The starting design is a 65-residue minibinder that lays two helices against the ATP-binding protein of an ABC transporter from Campylobacterales.

Target: MDFIKVRELYKNYGKLEVLKNIHLDIKKGSIFGLVGHSGAGKSTLLRTFNGLESINHGSIKIGEVEINHLDSKKLRHFRKKVGMIFQNFSLMTRKNVYENIILPLECWGEHINKNRVEKLVELVGLQDKMKFYPSQLSGGQKQRVAIARALVMNPDLLLSDEATSALDPSTTNSILELLSQINQEIKVTIVLVTHEMEVVKKICQEAAFMENGEIIKSGPIESLFLEPDKKMREFLGENEILPQNGINIRIYFPKEVAQNPIITQMARELQVDFNIVWGNLESFGGIALGVLVINIKQEFLEQVCAFLTQSGTRWEIVE

Starting design: MDEEYRRARAHLNYFIDQLVDYLIKKEGKEAVLEEIKELIRQWKLRDEKNFKLLYKEFKKRVEER

Helix 1 makes most of the contacts, running from the target's R47 and D161, past L52 and M84, to L103 and C107. Helix 2 rests along the target loop from N88 to T93. All structures here are computed, and every outcome comes from comparing predicted interfaces, with nothing measured.

## Variant 1: W43Y

What happens when W43, on the binder's helix 2, becomes tyrosine?

Result: By the model, binding is about as likely as before. Either ring lies against the target's N88, so tryptophan's extra bulk seems unnecessary.

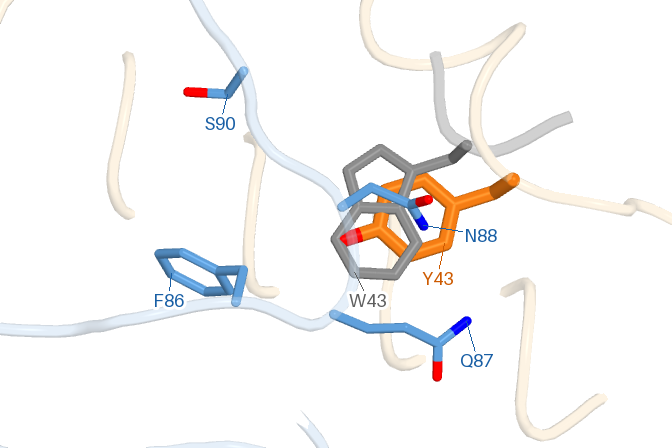
W43Y near the target's N88 and S90, with the old side chain gray, the new one orange and target residues blue. The close-ups each come from a single predicted structure, whose polar contacts are dashed; the description keeps to bonds found in a majority of the models.

## Variant 2: L39I

How does the binder fare with isoleucine replacing L39 in helix 2?

Result: The model sees no real difference. Isoleucine branches closer to the backbone but meets the same target residues, S90 and M92.

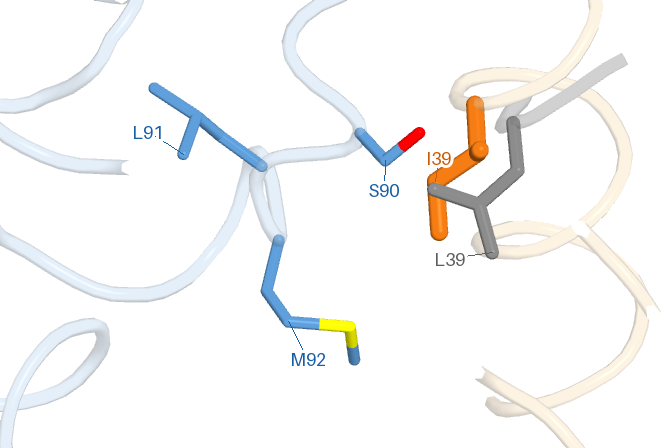
L39I beside the target's S90, L91 and M92.

## Variant 3: L19N

What follows from putting polar asparagine in place of L19 on helix 1?

Result: The predicted chance of binding holds steady. Asparagine still touches the target's L103 and C107, suggesting that this spot does not demand a hydrophobic residue.

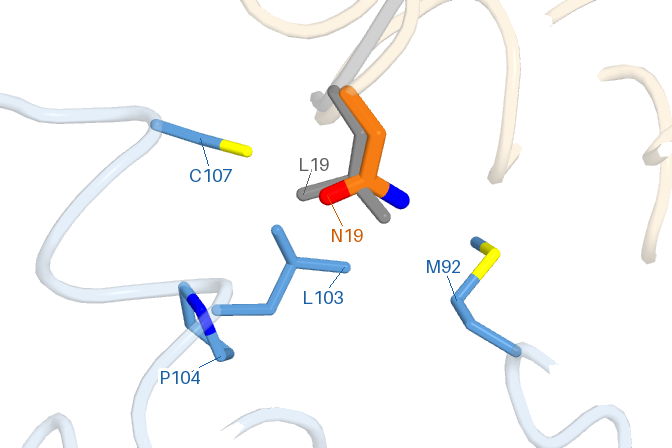
L19N with the target's L103, P104 and C107.

## Variant 4: Y14F and E35K

What if the binder loses a hydroxyl at position 14 and reverses its charge at 35?

Result: This variant is less likely to bind, by the model. F14 keeps the target's L52 and M84 and adds F86. K35 loses a hydrogen bond to the target's T93 backbone, and the binder's E27 loses its salt bridge to K95. Lysine may sit poorly near the target's positive R94 and K95, but neither mutation is isolated.

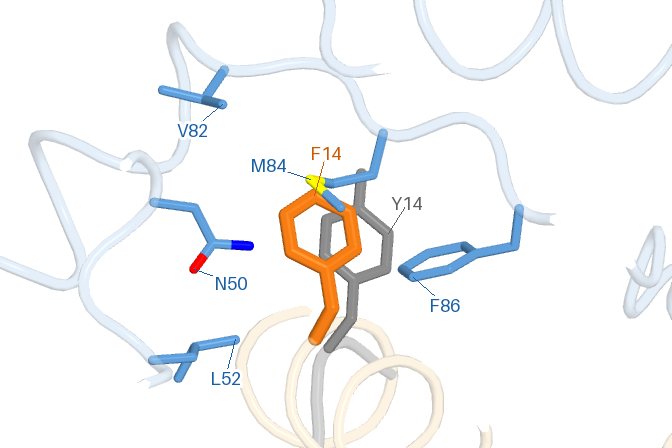
Y14F among the target's L52, M84 and F86.

## Variant 5: E27F

How does an aromatic ring do in place of E27 on helix 1?

Result: The model rates binding less likely. Phenylalanine rests against the target's K95 but cannot form glutamate's salt bridge, so the charge probably matters.

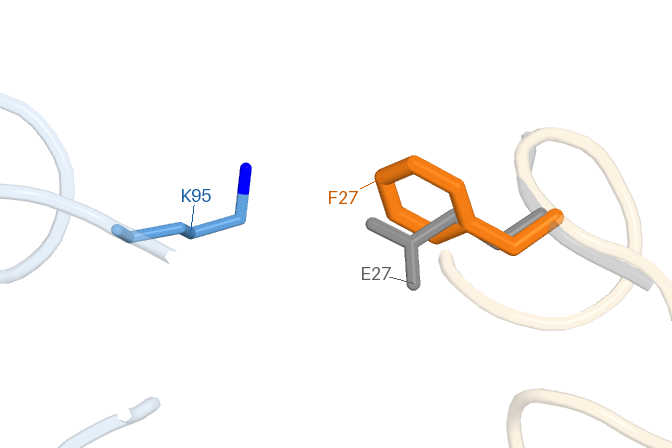
E27F next to the target's K95.

## Variant 6: R7L

What comes of swapping R7, early in helix 1, for leucine?

Result: Predicted odds of binding fall. Arginine hydrogen-bonds to the target's S43 and pairs with D161, whereas leucine only grazes the area. Those bonds apparently outweigh any repulsion from the target's nearby R47.

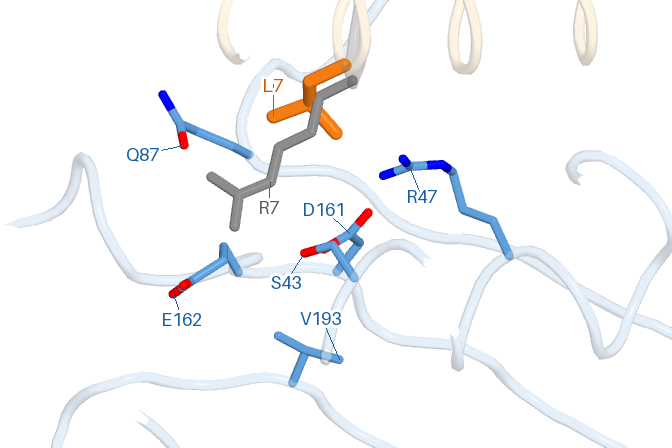
R7L facing the target's S43, R47, Q87 and D161.

## Variant 7: E35D

What is the effect of shortening E35 on helix 2 by one carbon?

Result: The variant is more likely to bind, by the model, and becomes the best design so far. Aspartate gives up the hydrogen bond to the target's T93 backbone, keeps M92, and forms a salt bridge with R94, as the binder's E27 now does too. The shorter acid seems better placed for this arginine.

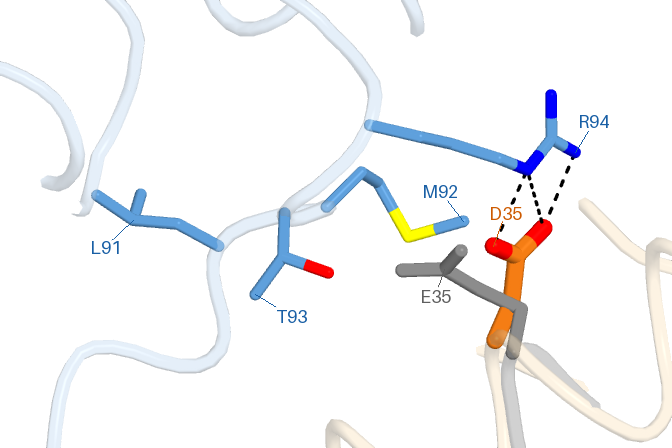
E35D by the target's M92, T93 and R94.

## Variant 8: Q42I

With D35 carried forward, what does isoleucine do at the binder's position 42?

Result: Binding becomes less likely in the model. Glutamine hydrogen-bonds to the backbone of the target's S90 and L91, while isoleucine merely leans on N88. The loop's exposed backbone probably needs a polar partner.

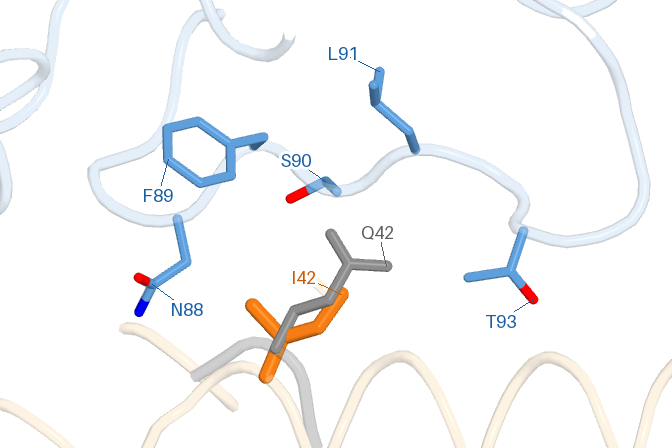
Q42I along the target's N88, S90 and L91.

## Variant 9: H11Q

How does glutamine compare with H11 on helix 1?

Result: The two are about level in predicted likelihood of binding. Glutamine preserves the contact with the target's F86 and hydrogen-bonds to S90, a bond that brings no evident gain.

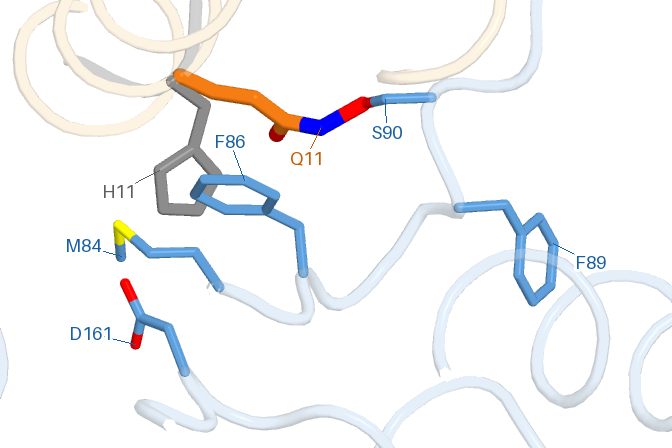
H11Q near the target's F86 and S90.

## Variant 10: H11I and E27F

What happens when the binder's positions 11 and 27 both turn hydrophobic?

Result: The model makes this pair less likely to bind. I11 still meets the target's F86, but F27 forfeits salt bridges to both R94 and K95. E27F is unfavorable alone in variant 5, so it may account for the drop, leaving the effect of H11I unknown.

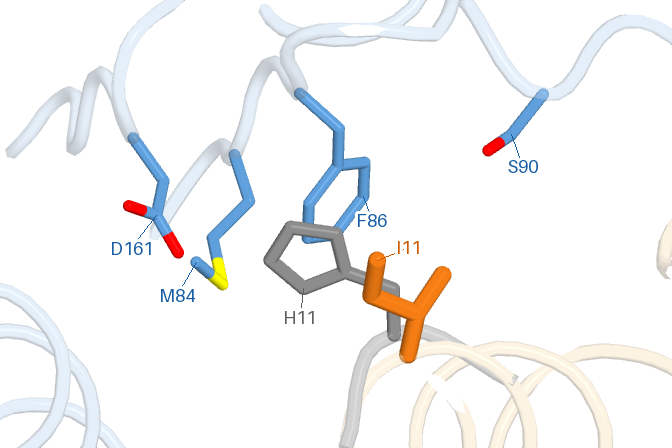
H11I with the target's M84, F86 and S90.

## Variant 11: D17M and L19M

How do two methionines fare in the middle of helix 1?

Result: The modelled prospect of binding is much the same. M19 takes over leucine's contacts with the target's L103 and C107. M17 loses aspartate's hold on R76 and R79, though the binder's Q18 gains a hydrogen bond to R79, which may compensate.

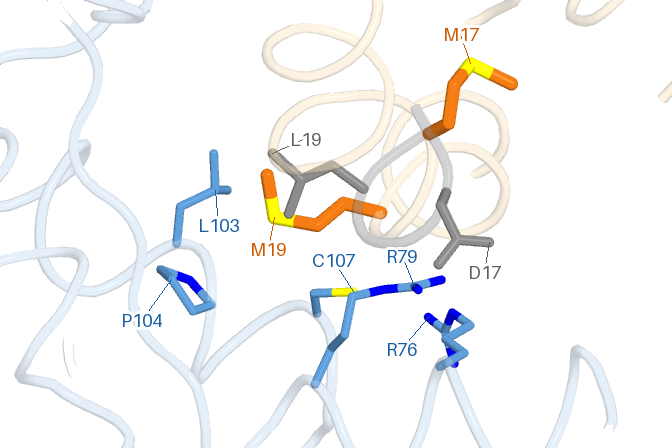
L19M and D17M with the target's R76, R79, L103 and C107.

## Variant 12: L23N and K26L

What if the binder's L23 becomes polar and K26 becomes hydrophobic?

Result: By the model, this variant is far less likely to bind. L26 loses lysine's salt bridge with the target's E106. L23 only brushes the target's M92, K95 and L103, and N23 only L103. Leucine might also support the binder's own fold, but the contacts do not fully explain so large a drop or assign it to either mutation.

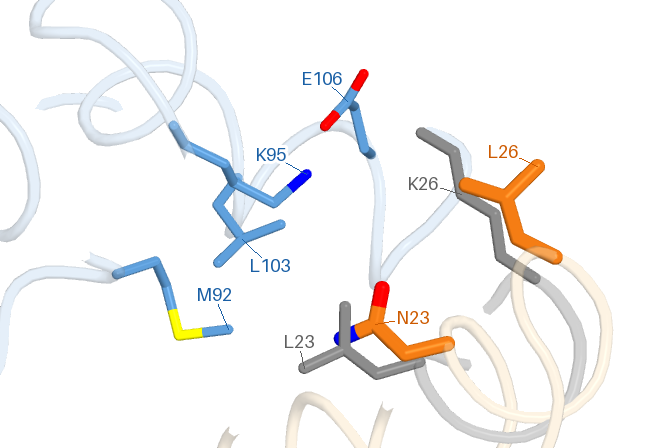
L23N and K26L opposite the target's M92, K95, L103 and E106.

## Variant 13: R6L and Y14W

What follows from leucine at the binder's position 6 and a larger ring at 14?

Result: Binding is predicted to be neither more nor less likely. L6 loses contact with the target's Y13. W14 drops a hydrogen bond to the V82 backbone but covers F86 as well as L52 and M84. This hydrophobic patch seems to have room for a larger ring, though gains and losses could be cancelling.

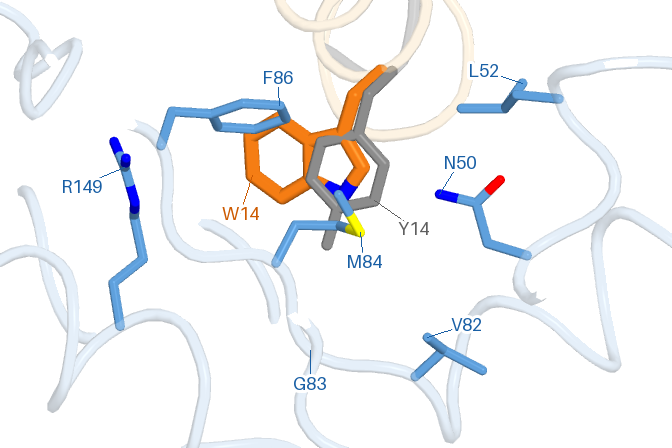
Y14W amid the target's L52, V82, M84 and F86.

## Variant 14: L19Y and W43Y

How does the binder do with tyrosine at both 19 and 43?

Result: The model finds it more likely to bind, making it the best design so far. Y19 extends across the target's P104 as well as L103 and C107. Y43 leaves F86, keeps N88 and hydrogen-bonds to S90. W43Y alone is neutral in the starting design, which hints at a role for Y19, but L19Y is never tested alone.

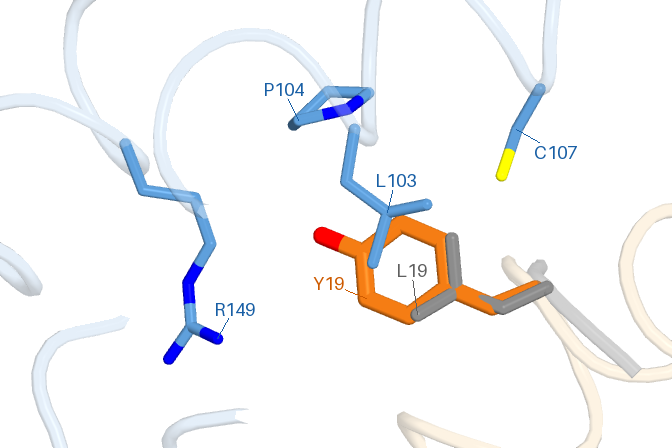
L19Y against the target's L103, P104 and C107.

## Variant 15: E4Q and Y19E

Starting from the design with both new tyrosines, what do glutamine at 4 and glutamate at 19 do?

Result: The computed likelihood of binding hardly moves. Q4 hydrogen-bonds to the target's Q87, where E4 has no lasting contact. E19 loses P104 but retains L103 and C107. The changes may offset each other, or position 19 may simply be permissive.

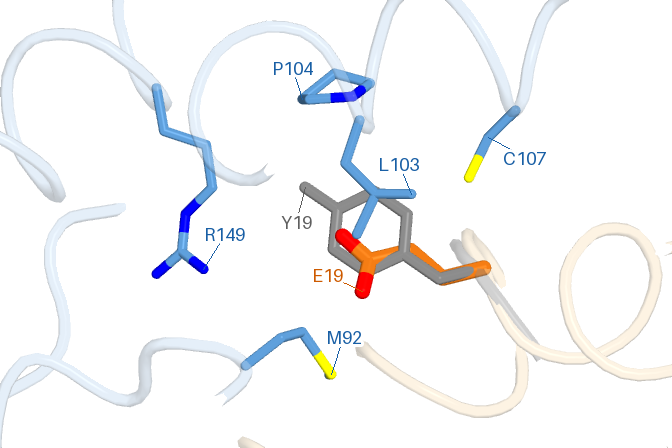
Y19E beside the target's L103, P104 and C107.

## Variant 16: R7H

What does histidine do in place of the binder's R7?

Result: It leaves the design less likely to bind, by the model. Arginine here bonds to the target's S43 and Q87 and pairs with D161 and E162. Histidine replaces all this with a hydrogen bond to R47. Like leucine, it probably lacks the necessary reach and charge.

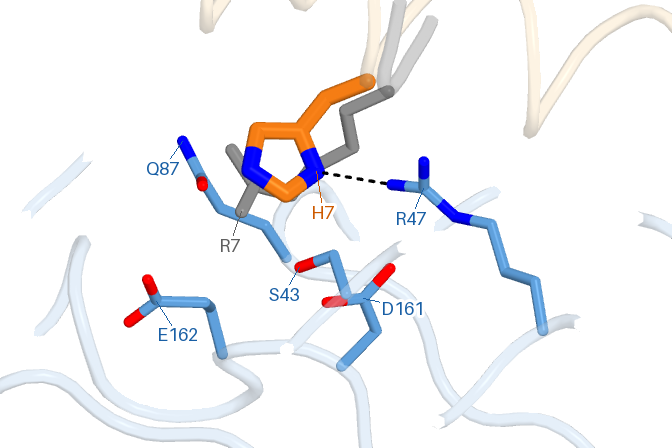
R7H among the target's S43, R47, Q87, D161 and E162.

## Variant 17: D35E

What happens if the binder's position 35 returns to glutamate?

Result: The modelled chance of binding drops. Glutamate touches the target's M92 but loses the salt bridge to R94. This mirrors variant 7 and suggests that length matters as well as charge.

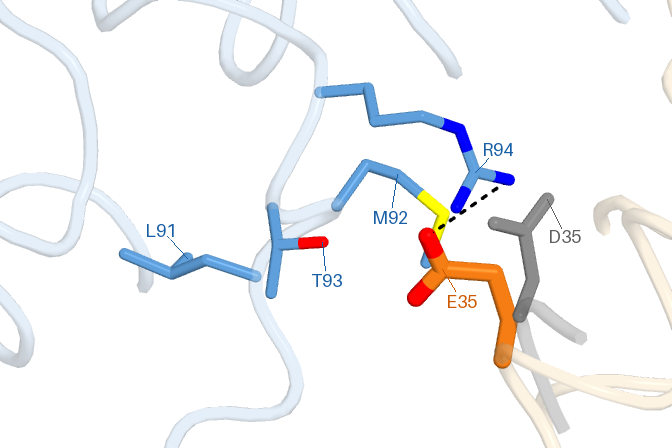
D35E by the target's M92 and R94.

## What the target wants

The best design overall is variant 14, carrying L19Y, E35D and W43Y. It is predicted to be more likely to bind than the start, and the model is confident in its interface.

Final design: MDEEYRRARAHLNYFIDQYVDYLIKKEGKEAVLEDIKELIRQYKLRDEKNFKLLYKEFKKRVEER

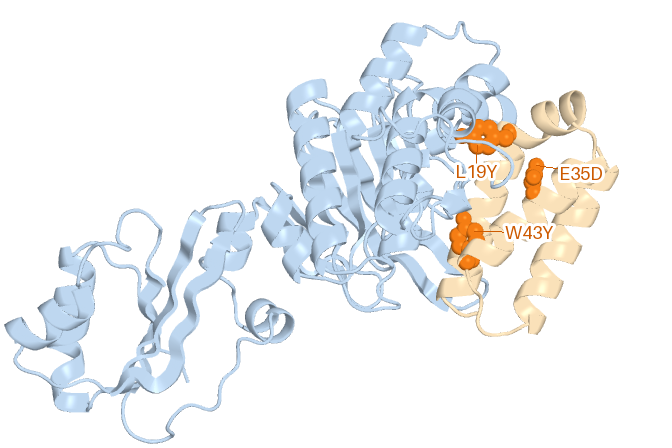
The final complex, with the target pale blue, the binder pale orange and the side chains that differ from the start as orange spheres.

The predictions favor well-placed charges and hydrogen bonds: arginine at binder position 7 for the target's D161 and E162, glutamate at 27 and the shorter aspartate at 35 for its R94 and K95, and glutamine at 42 for the backbone of S90 and L91. They also favor keeping the binder's L23 and K26, although these are only tested together.

Between these anchors, an aromatic residue at binder position 14 covers the target's L52, M84 and F86. Tyrosines at 19 and 43 help as a pair, yet 19 accepts varied side chains, and 11 and 39 tolerate glutamine and isoleucine respectively. The main things to avoid, by the model, are hydrophobic replacements at 7, 27 or 42, histidine at 7, and the longer acid at 35.